Biochemist: The target is a cytoplasmic protein, or possibly one domain of it, from an unclassified Candidatus Omnitrophota bacterium. The site spans a helix and neighbouring strands, and the binder is a nanobody.

Target sequence: MVIGTLQLELRFHKPRSLKEKRVLLKSLTARIRKQFNVSIAELDGMDVWQRSRVAIAAVGRGRSSVNRNLDYVLDFIHEERQIEITKQQMELL

Starting nanobody: QVQLQESGGGLVQAGGSLRLSCAASGNILSDNTNGWYRQAPGKEREFVAAILRSGSTNYADSVKGRFTISRDNAKNTVYLQMNSLKPEDTAVYYCASLANGYWGQGTQVTVSS

Here is the predicted structure of the unmutated complex.
Amino acid sequence: MVIGTLQLELRFHKPRSLKEKRVLLKSLTARIRKQFNVSIAELDGMDVWQRSRVAIAAVGRGRSSVNRNLDYVLDFIHEERQIEITKQQMELL
Amino acid sequence: QVQLQESGGGLVQAGGSLRLSCAASGNILSDNTNGWYRQAPGKEREFVAAILRSGSTNYADSVKGRFTISRDNAKNTVYLQMNSLKPEDTAVYYCASLANGYWGQGTQVTVSS
Repeated sequence: MVIGTLQLELRFHKPRSLKEKRVLLKSLTARIRKQFNVSIAELDGMDVWQRSRVAIAAVGRGRSSVNRNLDYVLDFIHEERQIEITKQQMELL
Repeated sequence: QVQLQESGGGLVQAGGSLRLSCAASGNILSDNTNGWYRQAPGKEREFVAAILRSGSTNYADSVKGRFTISRDNAKNTVYLQMNSLKPEDTAVYYCASLANGYWGQGTQVTVSS
């Protein structure tokens, strides 16, 4: 059994208010939960409109499959034009 | 046994360039997210750049526009091109194959003013 964790810092380019950022983040997290077998939570930045820190967790049988699933999540986030990944840290347990 | 080996570090003047290389023994770079991290004395190790399985890249804010990560799958090597170097870039630079938990030993980069 392998547990993978992925911590990200996200920068938001377009929002002009905290409400706009929260809408974008909620939309992103909902889409991630729908498309990928992962857990995702916001860890920090709830009061800042330009950035957020999030954590993602996946479980699987092997390191390669867990890594692949977390990499797919990274690619999905990378495709979001309004969001840039400015920190990332992945660990497999 | 898989190992990562960094090379290309050294002393350079501010405004200069260096290219770091990370060679792997074994087939661990081409199908995984790879990254560069750095640690200055008395500071925590920090993210510099990552190249994803897809070939997409992410950068820390402090290096964006100056540093470029790339991967040569045929040579099983990851590179970090560092341009417009600043004294605050001085650190030990580590490459990593994060999904497998492998880290190199590090290479010193020193940028003098």

Structural biologist: Numbering runs sequentially along each chain, without an antibody scheme. All structures and binding outcomes here are computed, not measured. Each mutant is built on the incumbent, the best design so far, and compared with it.

Biochemist: How does a mutant with isoleucine in place of Thr33, glycine in place of Ala50 and tyrosine in place of Leu52 compare with the start? In CDR1, Thr33 hydrogen-bonds to target Asp71. In CDR2, Ala50 touches target Gln88, and Leu52 rests on target Leu74 and Asp75.

Structural biologist: Its predicted affinity falls short, and no reliable pose emerges. Isoleucine cannot make threonine's side-chain hydrogen bond, but any of the substitutions could be responsible.

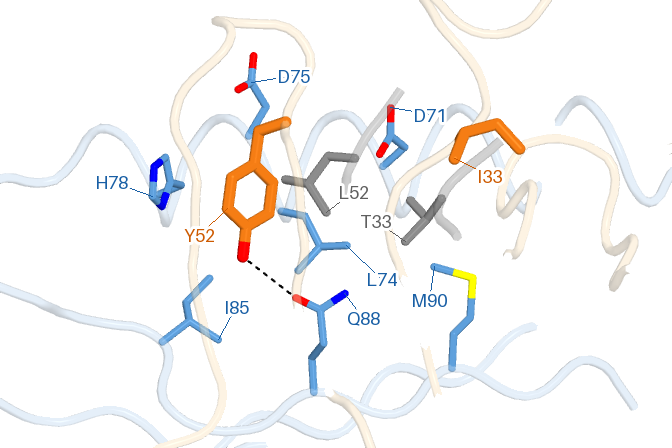
Tyrosine in place of Leu52 and isoleucine in place of Thr33 near target Asp71, Leu74 and Asp75, with old side chains gray, new ones orange and target residues blue. These views use one predicted model apiece and draw its polar contacts as dashes; the text follows the consensus of the predictions, so the two can differ.

Biochemist: Suppose we put arginine in place of Ser54, a CDR2 residue hydrogen-bonded to target Asp75. Is that an upgrade?

Structural biologist: No, a large predicted downgrade. Arginine could pair with aspartate, but the binding geometry is too uncertain to explain the loss.

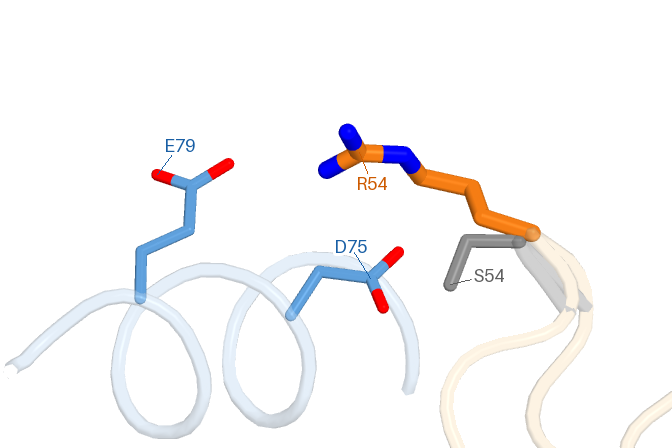
Arginine in place of Ser54, laid onto the earlier pose near target Asp75 and Glu79.

Biochemist: What happens with tyrosine in place of Thr33, the partner of target Asp71?

Structural biologist: Predicted binding drops sharply, with no trustworthy pose. The ring may be too bulky where a small hydroxyl side chain fits.

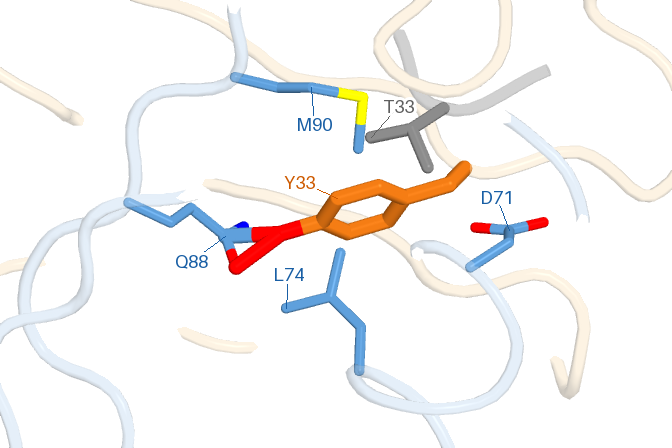
Tyrosine in place of Thr33 near target Asp71, Leu74, Gln88 and Met90.

Biochemist: Does aspartate in place of Asn58 make a better binder? This CDR2 asparagine hydrogen-bonds to target His78 and Gln88 and lies against Ile85.

Structural biologist: No, a much poorer one is predicted, and its placement is uncertain. Aspartate keeps the shape but trades a hydrogen-bond donor for a negative charge, which probably suits these partners badly.

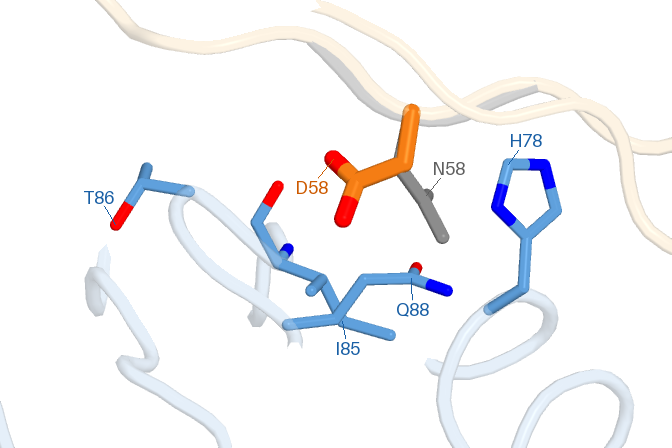
Aspartate in place of Asn58, laid onto the earlier pose near target His78, Ile85 and Gln88.

Biochemist: How does lysine in place of Asp31 fare alongside tyrosine in place of Leu98 and proline in place of Ala99? Asp31 in CDR1 grazes target Asn67. In CDR3, Leu98 brushes target Met90, and Ala99's backbone hydrogen-bonds to target Arg63.

Structural biologist: It falls far short in predicted affinity, without a dependable pose. Proline could distort the loop, though its effect cannot be separated from the others. The starting design remains the incumbent.

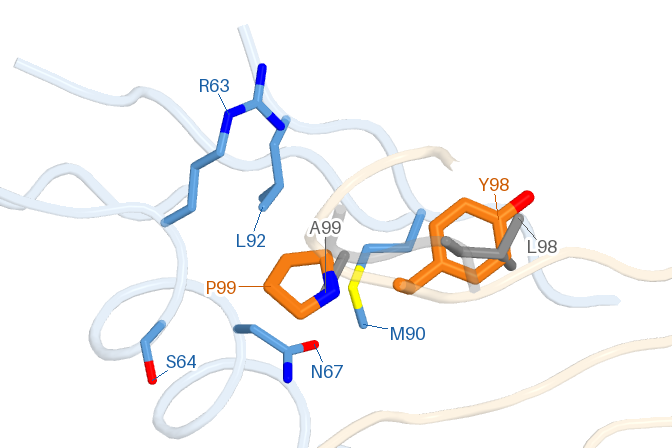
Proline in place of Ala99 and tyrosine in place of Leu98, laid onto the earlier pose near target Arg63, Asn67 and Met90.

Biochemist: Suppose we combine tyrosine in place of Asn32, leucine in place of Arg53 and threonine in place of Ser56. Asn32 hydrogen-bonds to target Asn67, Arg53 lies against target Arg68 and Asp71, and Ser56 touches target His78.

Structural biologist: That is a predicted upgrade and becomes the incumbent. Tyr32 spreads across target Arg63, Ser64, Asn67 and Leu92. Leu53 keeps the packing without a positive charge beside Arg68, and its backbone bonds to Asp71. Thr56 adds a hydrogen bond to target Asp75, and Thr33 gains bonds to Asn67. This mutant alone cannot apportion the credit.

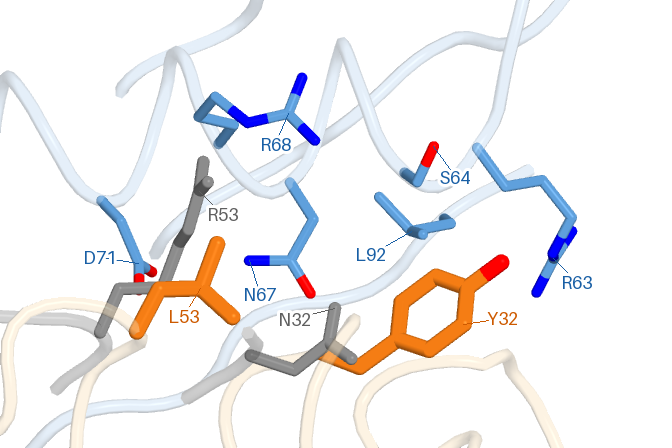
Leucine in place of Arg53 and tyrosine in place of Asn32 near target Arg63, Asn67, Arg68 and Asp71.

Biochemist: What happens with serine in place of Asn100, a CDR3 residue that only skims target Arg63?

Structural biologist: Predicted binding stays put, so the incumbent stands. Serine makes no lasting contact, suggesting that this position contributes little.

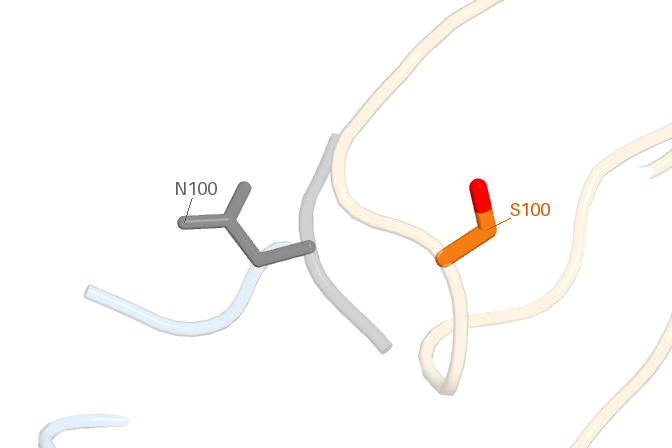
Serine in place of Asn100, with the old binder laid onto the new pose and no target residue near enough to draw.

Biochemist: On this incumbent, does arginine in place of Ser54, the partner of target Asp75, make a better binder?

Structural biologist: Yes, it is predicted to be better and is carried forward. Arg54 forms a salt bridge with Asp75 and lies against target Tyr72. The same substitution fares badly in the starting design, so its value depends on context. Perhaps replacing the neighbouring Arg53 makes room for a positive charge here.

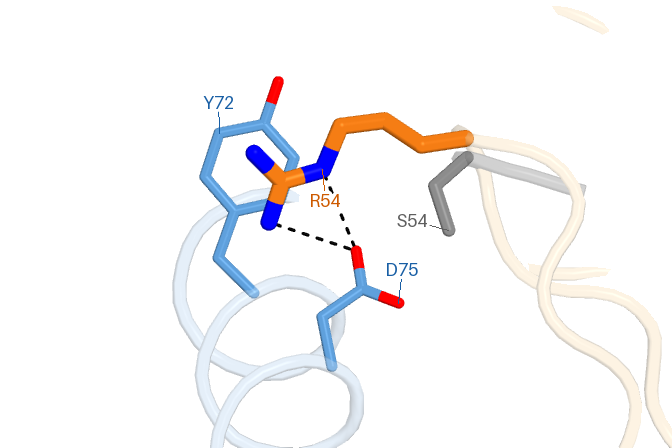
Arginine in place of Ser54 beside target Tyr72 and Asp75.

Biochemist: How does asparagine in place of Tyr32 compare? The ring covers target Arg63, Ser64 and Asn67.

Structural biologist: Predicted affinity falls far below the incumbent's. Asparagine hardly reaches Asn67, and a new backbone bond from Ala99 to that target residue does not compensate. The ring's broad packing appears to matter.

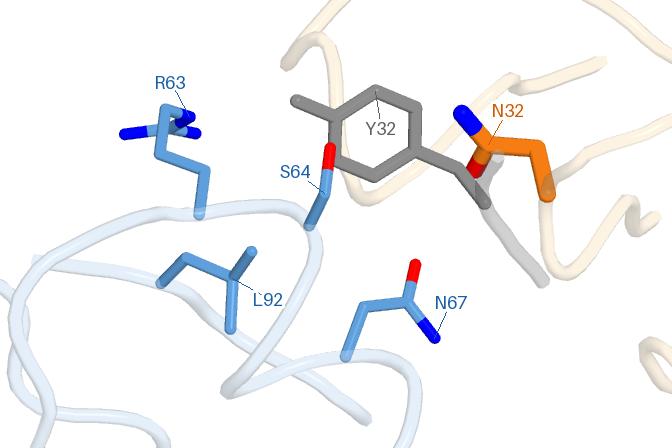
Asparagine in place of Tyr32 near target Arg63, Ser64, Asn67 and Leu92.

Biochemist: Suppose we put threonine in place of Leu98, which now has no consistent target contact. An upgrade?

Structural biologist: Yes, a predicted upgrade, and the new incumbent. Thr98 hydrogen-bonds to target Asn67, bonds through its backbone to Arg63, and nestles against Met90 and Leu92. Thr33 also reaches Met90. Threonine's hydroxyl and methyl groups probably suit this boundary between polar and hydrophobic surfaces.

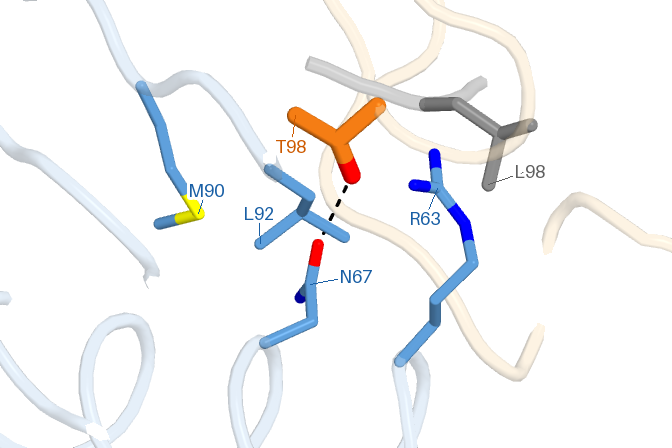
Threonine in place of Leu98 among target Arg63, Asn67, Met90 and Leu92.

Biochemist: What happens with tyrosine alone in place of Leu52, which now rests on target Asp71 and Leu74?

Structural biologist: Predicted binding goes down steeply. Tyrosine keeps those contacts, reaches target His78 and hydrogen-bonds to Gln88. However, Asn58 loses its bond to His78 while gaining one to the target's Ile85 backbone, and Arg54 loses packing against Asp75. The ring may crowd its neighbours out of better arrangements.

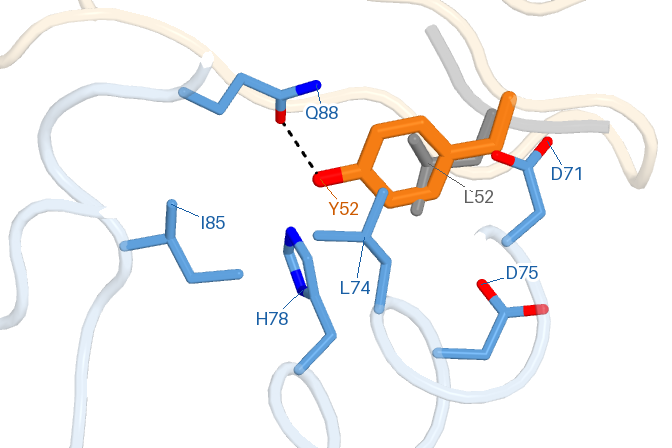
Tyrosine in place of Leu52 near target Asp71, Leu74, His78 and Gln88.

Biochemist: Does leucine in place of Asp31 make a better binder? The aspartate just brushes target Ser64 and Asn67.

Structural biologist: No, they are predicted to be on par, and Asp31 stays. Leucine makes equally faint contact, so this position seems peripheral.

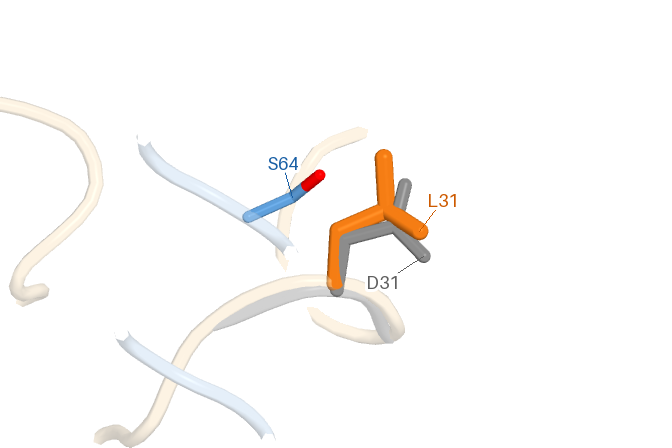
Leucine in place of Asp31 near target Ser64.

Biochemist: How does aspartate in place of Tyr32 fare with valine in place of Ala50 and isoleucine in place of Thr98? Tyr32 covers target Arg63, Ser64, Asn67 and Leu92, and Ala50 grazes target Gln88. Thr98 bonds to target Arg63 and Asn67 and touches Met90 and Leu92.

Structural biologist: It falls well short in the prediction. Val50 meets Gln88, but Asp32 only bonds to Asn67, and Ile98 retains only Met90. Framework Tyr37 also loses its bond to the target's Gln88 backbone. Lost ring packing and hydrogen bonds plausibly both contribute.

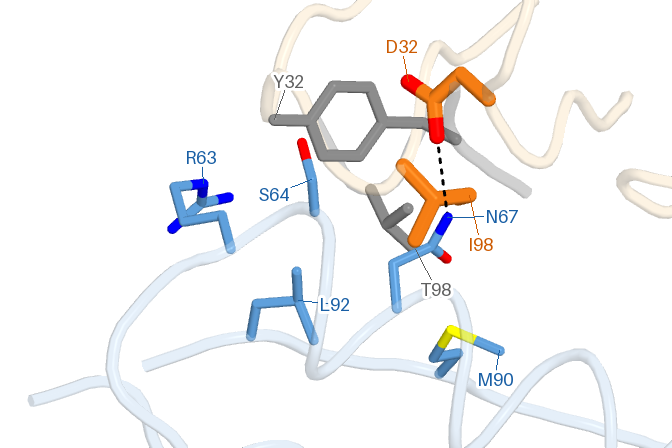
Isoleucine in place of Thr98 and aspartate in place of Tyr32 near target Arg63, Asn67, Met90 and Leu92.

Biochemist: Suppose aspartate in place of Tyr32 comes with glutamine in place of Leu52 and leucine in place of Thr98. Tyr32 and Thr98 share target Arg63, Asn67 and Leu92, while Leu52 sits on target Asp71 and Leu74.

Structural biologist: That is a large predicted downgrade. Gln52 hydrogen-bonds to target Asp71 and Asp75, but Asp32 makes scant contact and Leu98 touches only Met90. Thr33 loses its bonds to Asn67 and Asp71. Disruption around CDR1 may explain the loss, and glutamine's own effect remains unresolved.

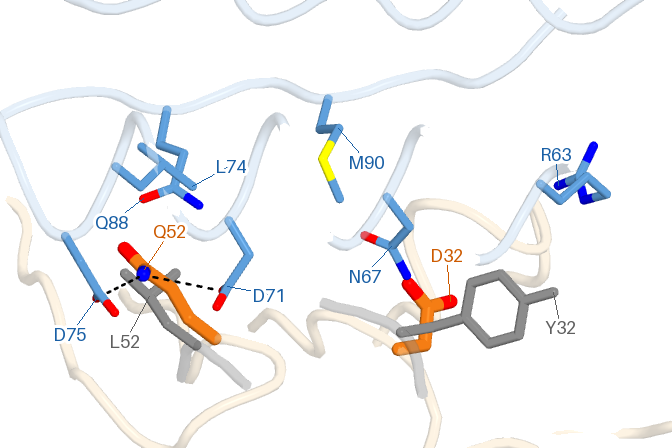
Glutamine in place of Leu52 and aspartate in place of Tyr32 near target Asn67, Asp71, Leu74 and Asp75.

Biochemist: With Thr98 present, what happens with asparagine in place of Tyr32, which covers target Arg63, Ser64, Asn67 and Leu92?

Structural biologist: Predicted binding goes down. Asn32 only grazes Asn67, Thr33 loses its backbone bond to that residue, and Thr98 slips off Leu92. The ring may help seat its neighbours too.

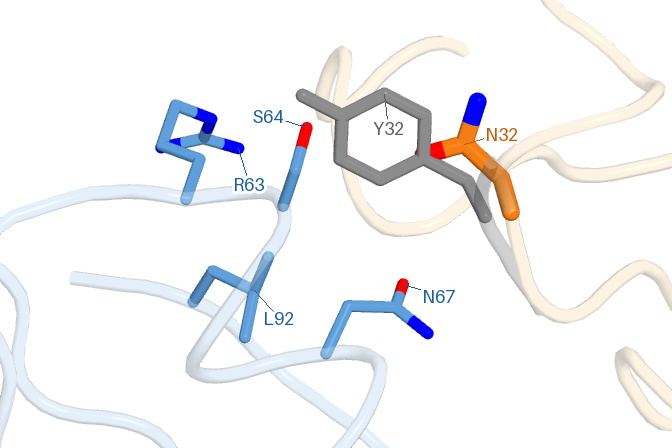
Asparagine in place of Tyr32 beside target Arg63, Ser64, Asn67 and Leu92.

Biochemist: Does serine in place of Thr56 make a better binder? The threonine hydrogen-bonds to target Asp75 and touches His78.

Structural biologist: No, the two are predicted to be on par, so Thr56 stays. Serine preserves both interactions, suggesting that the methyl group is dispensable.

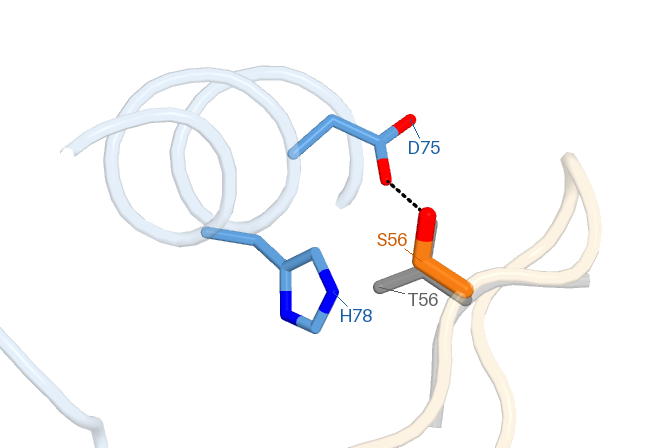
Serine in place of Thr56 beside target Asp75 and His78.

Biochemist: How does arginine in place of Leu53 compare? The leucine lies against target Arg68 and Asp71, and its backbone bonds to Asp71.

Structural biologist: It falls short in predicted affinity. Those contacts survive, but a positive charge returns beside target Arg68, and Arg54 loses packing against Asp75. Repulsion is a likely cause.

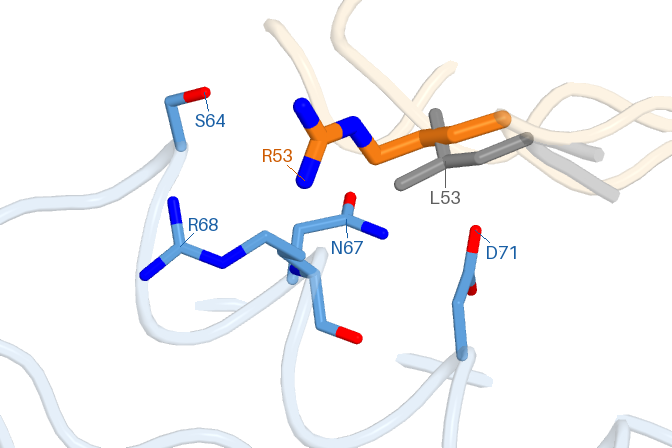
Arginine in place of Leu53 near target Arg68 and Asp71.

Biochemist: Which design is best overall?

Structural biologist: The one carrying Tyr32, Leu53, Arg54, Thr56 and Thr98. It is predicted to bind far better than the start, with a confidently modelled interface.

Final nanobody: QVQLQESGGGLVQAGGSLRLSCAASGNILSDYTNGWYRQAPGKEREFVAAILLRGTTNYADSVKGRFTISRDNAKNTVYLQMNSLKPEDTAVYYCASTANGYWGQGTQVTVSS

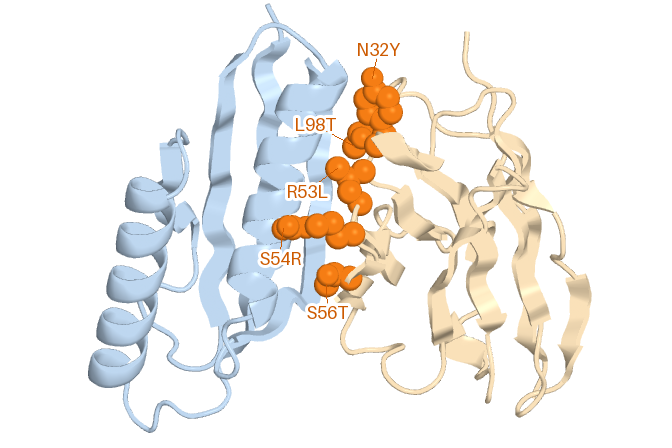
The final complex, with the target pale blue, the binder pale orange and side chains that differ from the start as orange spheres.

Biochemist: What does this target want from a binder?

Structural biologist: Around target Arg63, Asn67, Met90 and Leu92, the predictions favor a broad ring at binder position 32 and small hydroxyl-bearing threonines at 33 and 98. Further along the helix they favor leucine at 52 against target Leu74, and uncharged leucine at 53 beside target Arg68. Target Asp75 suits serine or threonine at 56, and arginine at 54 in the context of Tyr32, Leu53 and Thr56. Asn58 bridges target His78 and Gln88.

The nanobody's framework holds the target's strands, with Tyr37 and Phe47 at Gln88, Asp61 paired with Arg11, and Lys64 with Glu84, although no substitution tests these contacts. Binder positions 31 and 100 appear tolerant. The predictions disfavor a small polar residue at 32, tyrosine at 33 or 52, arginine at 53 and aspartate at 58.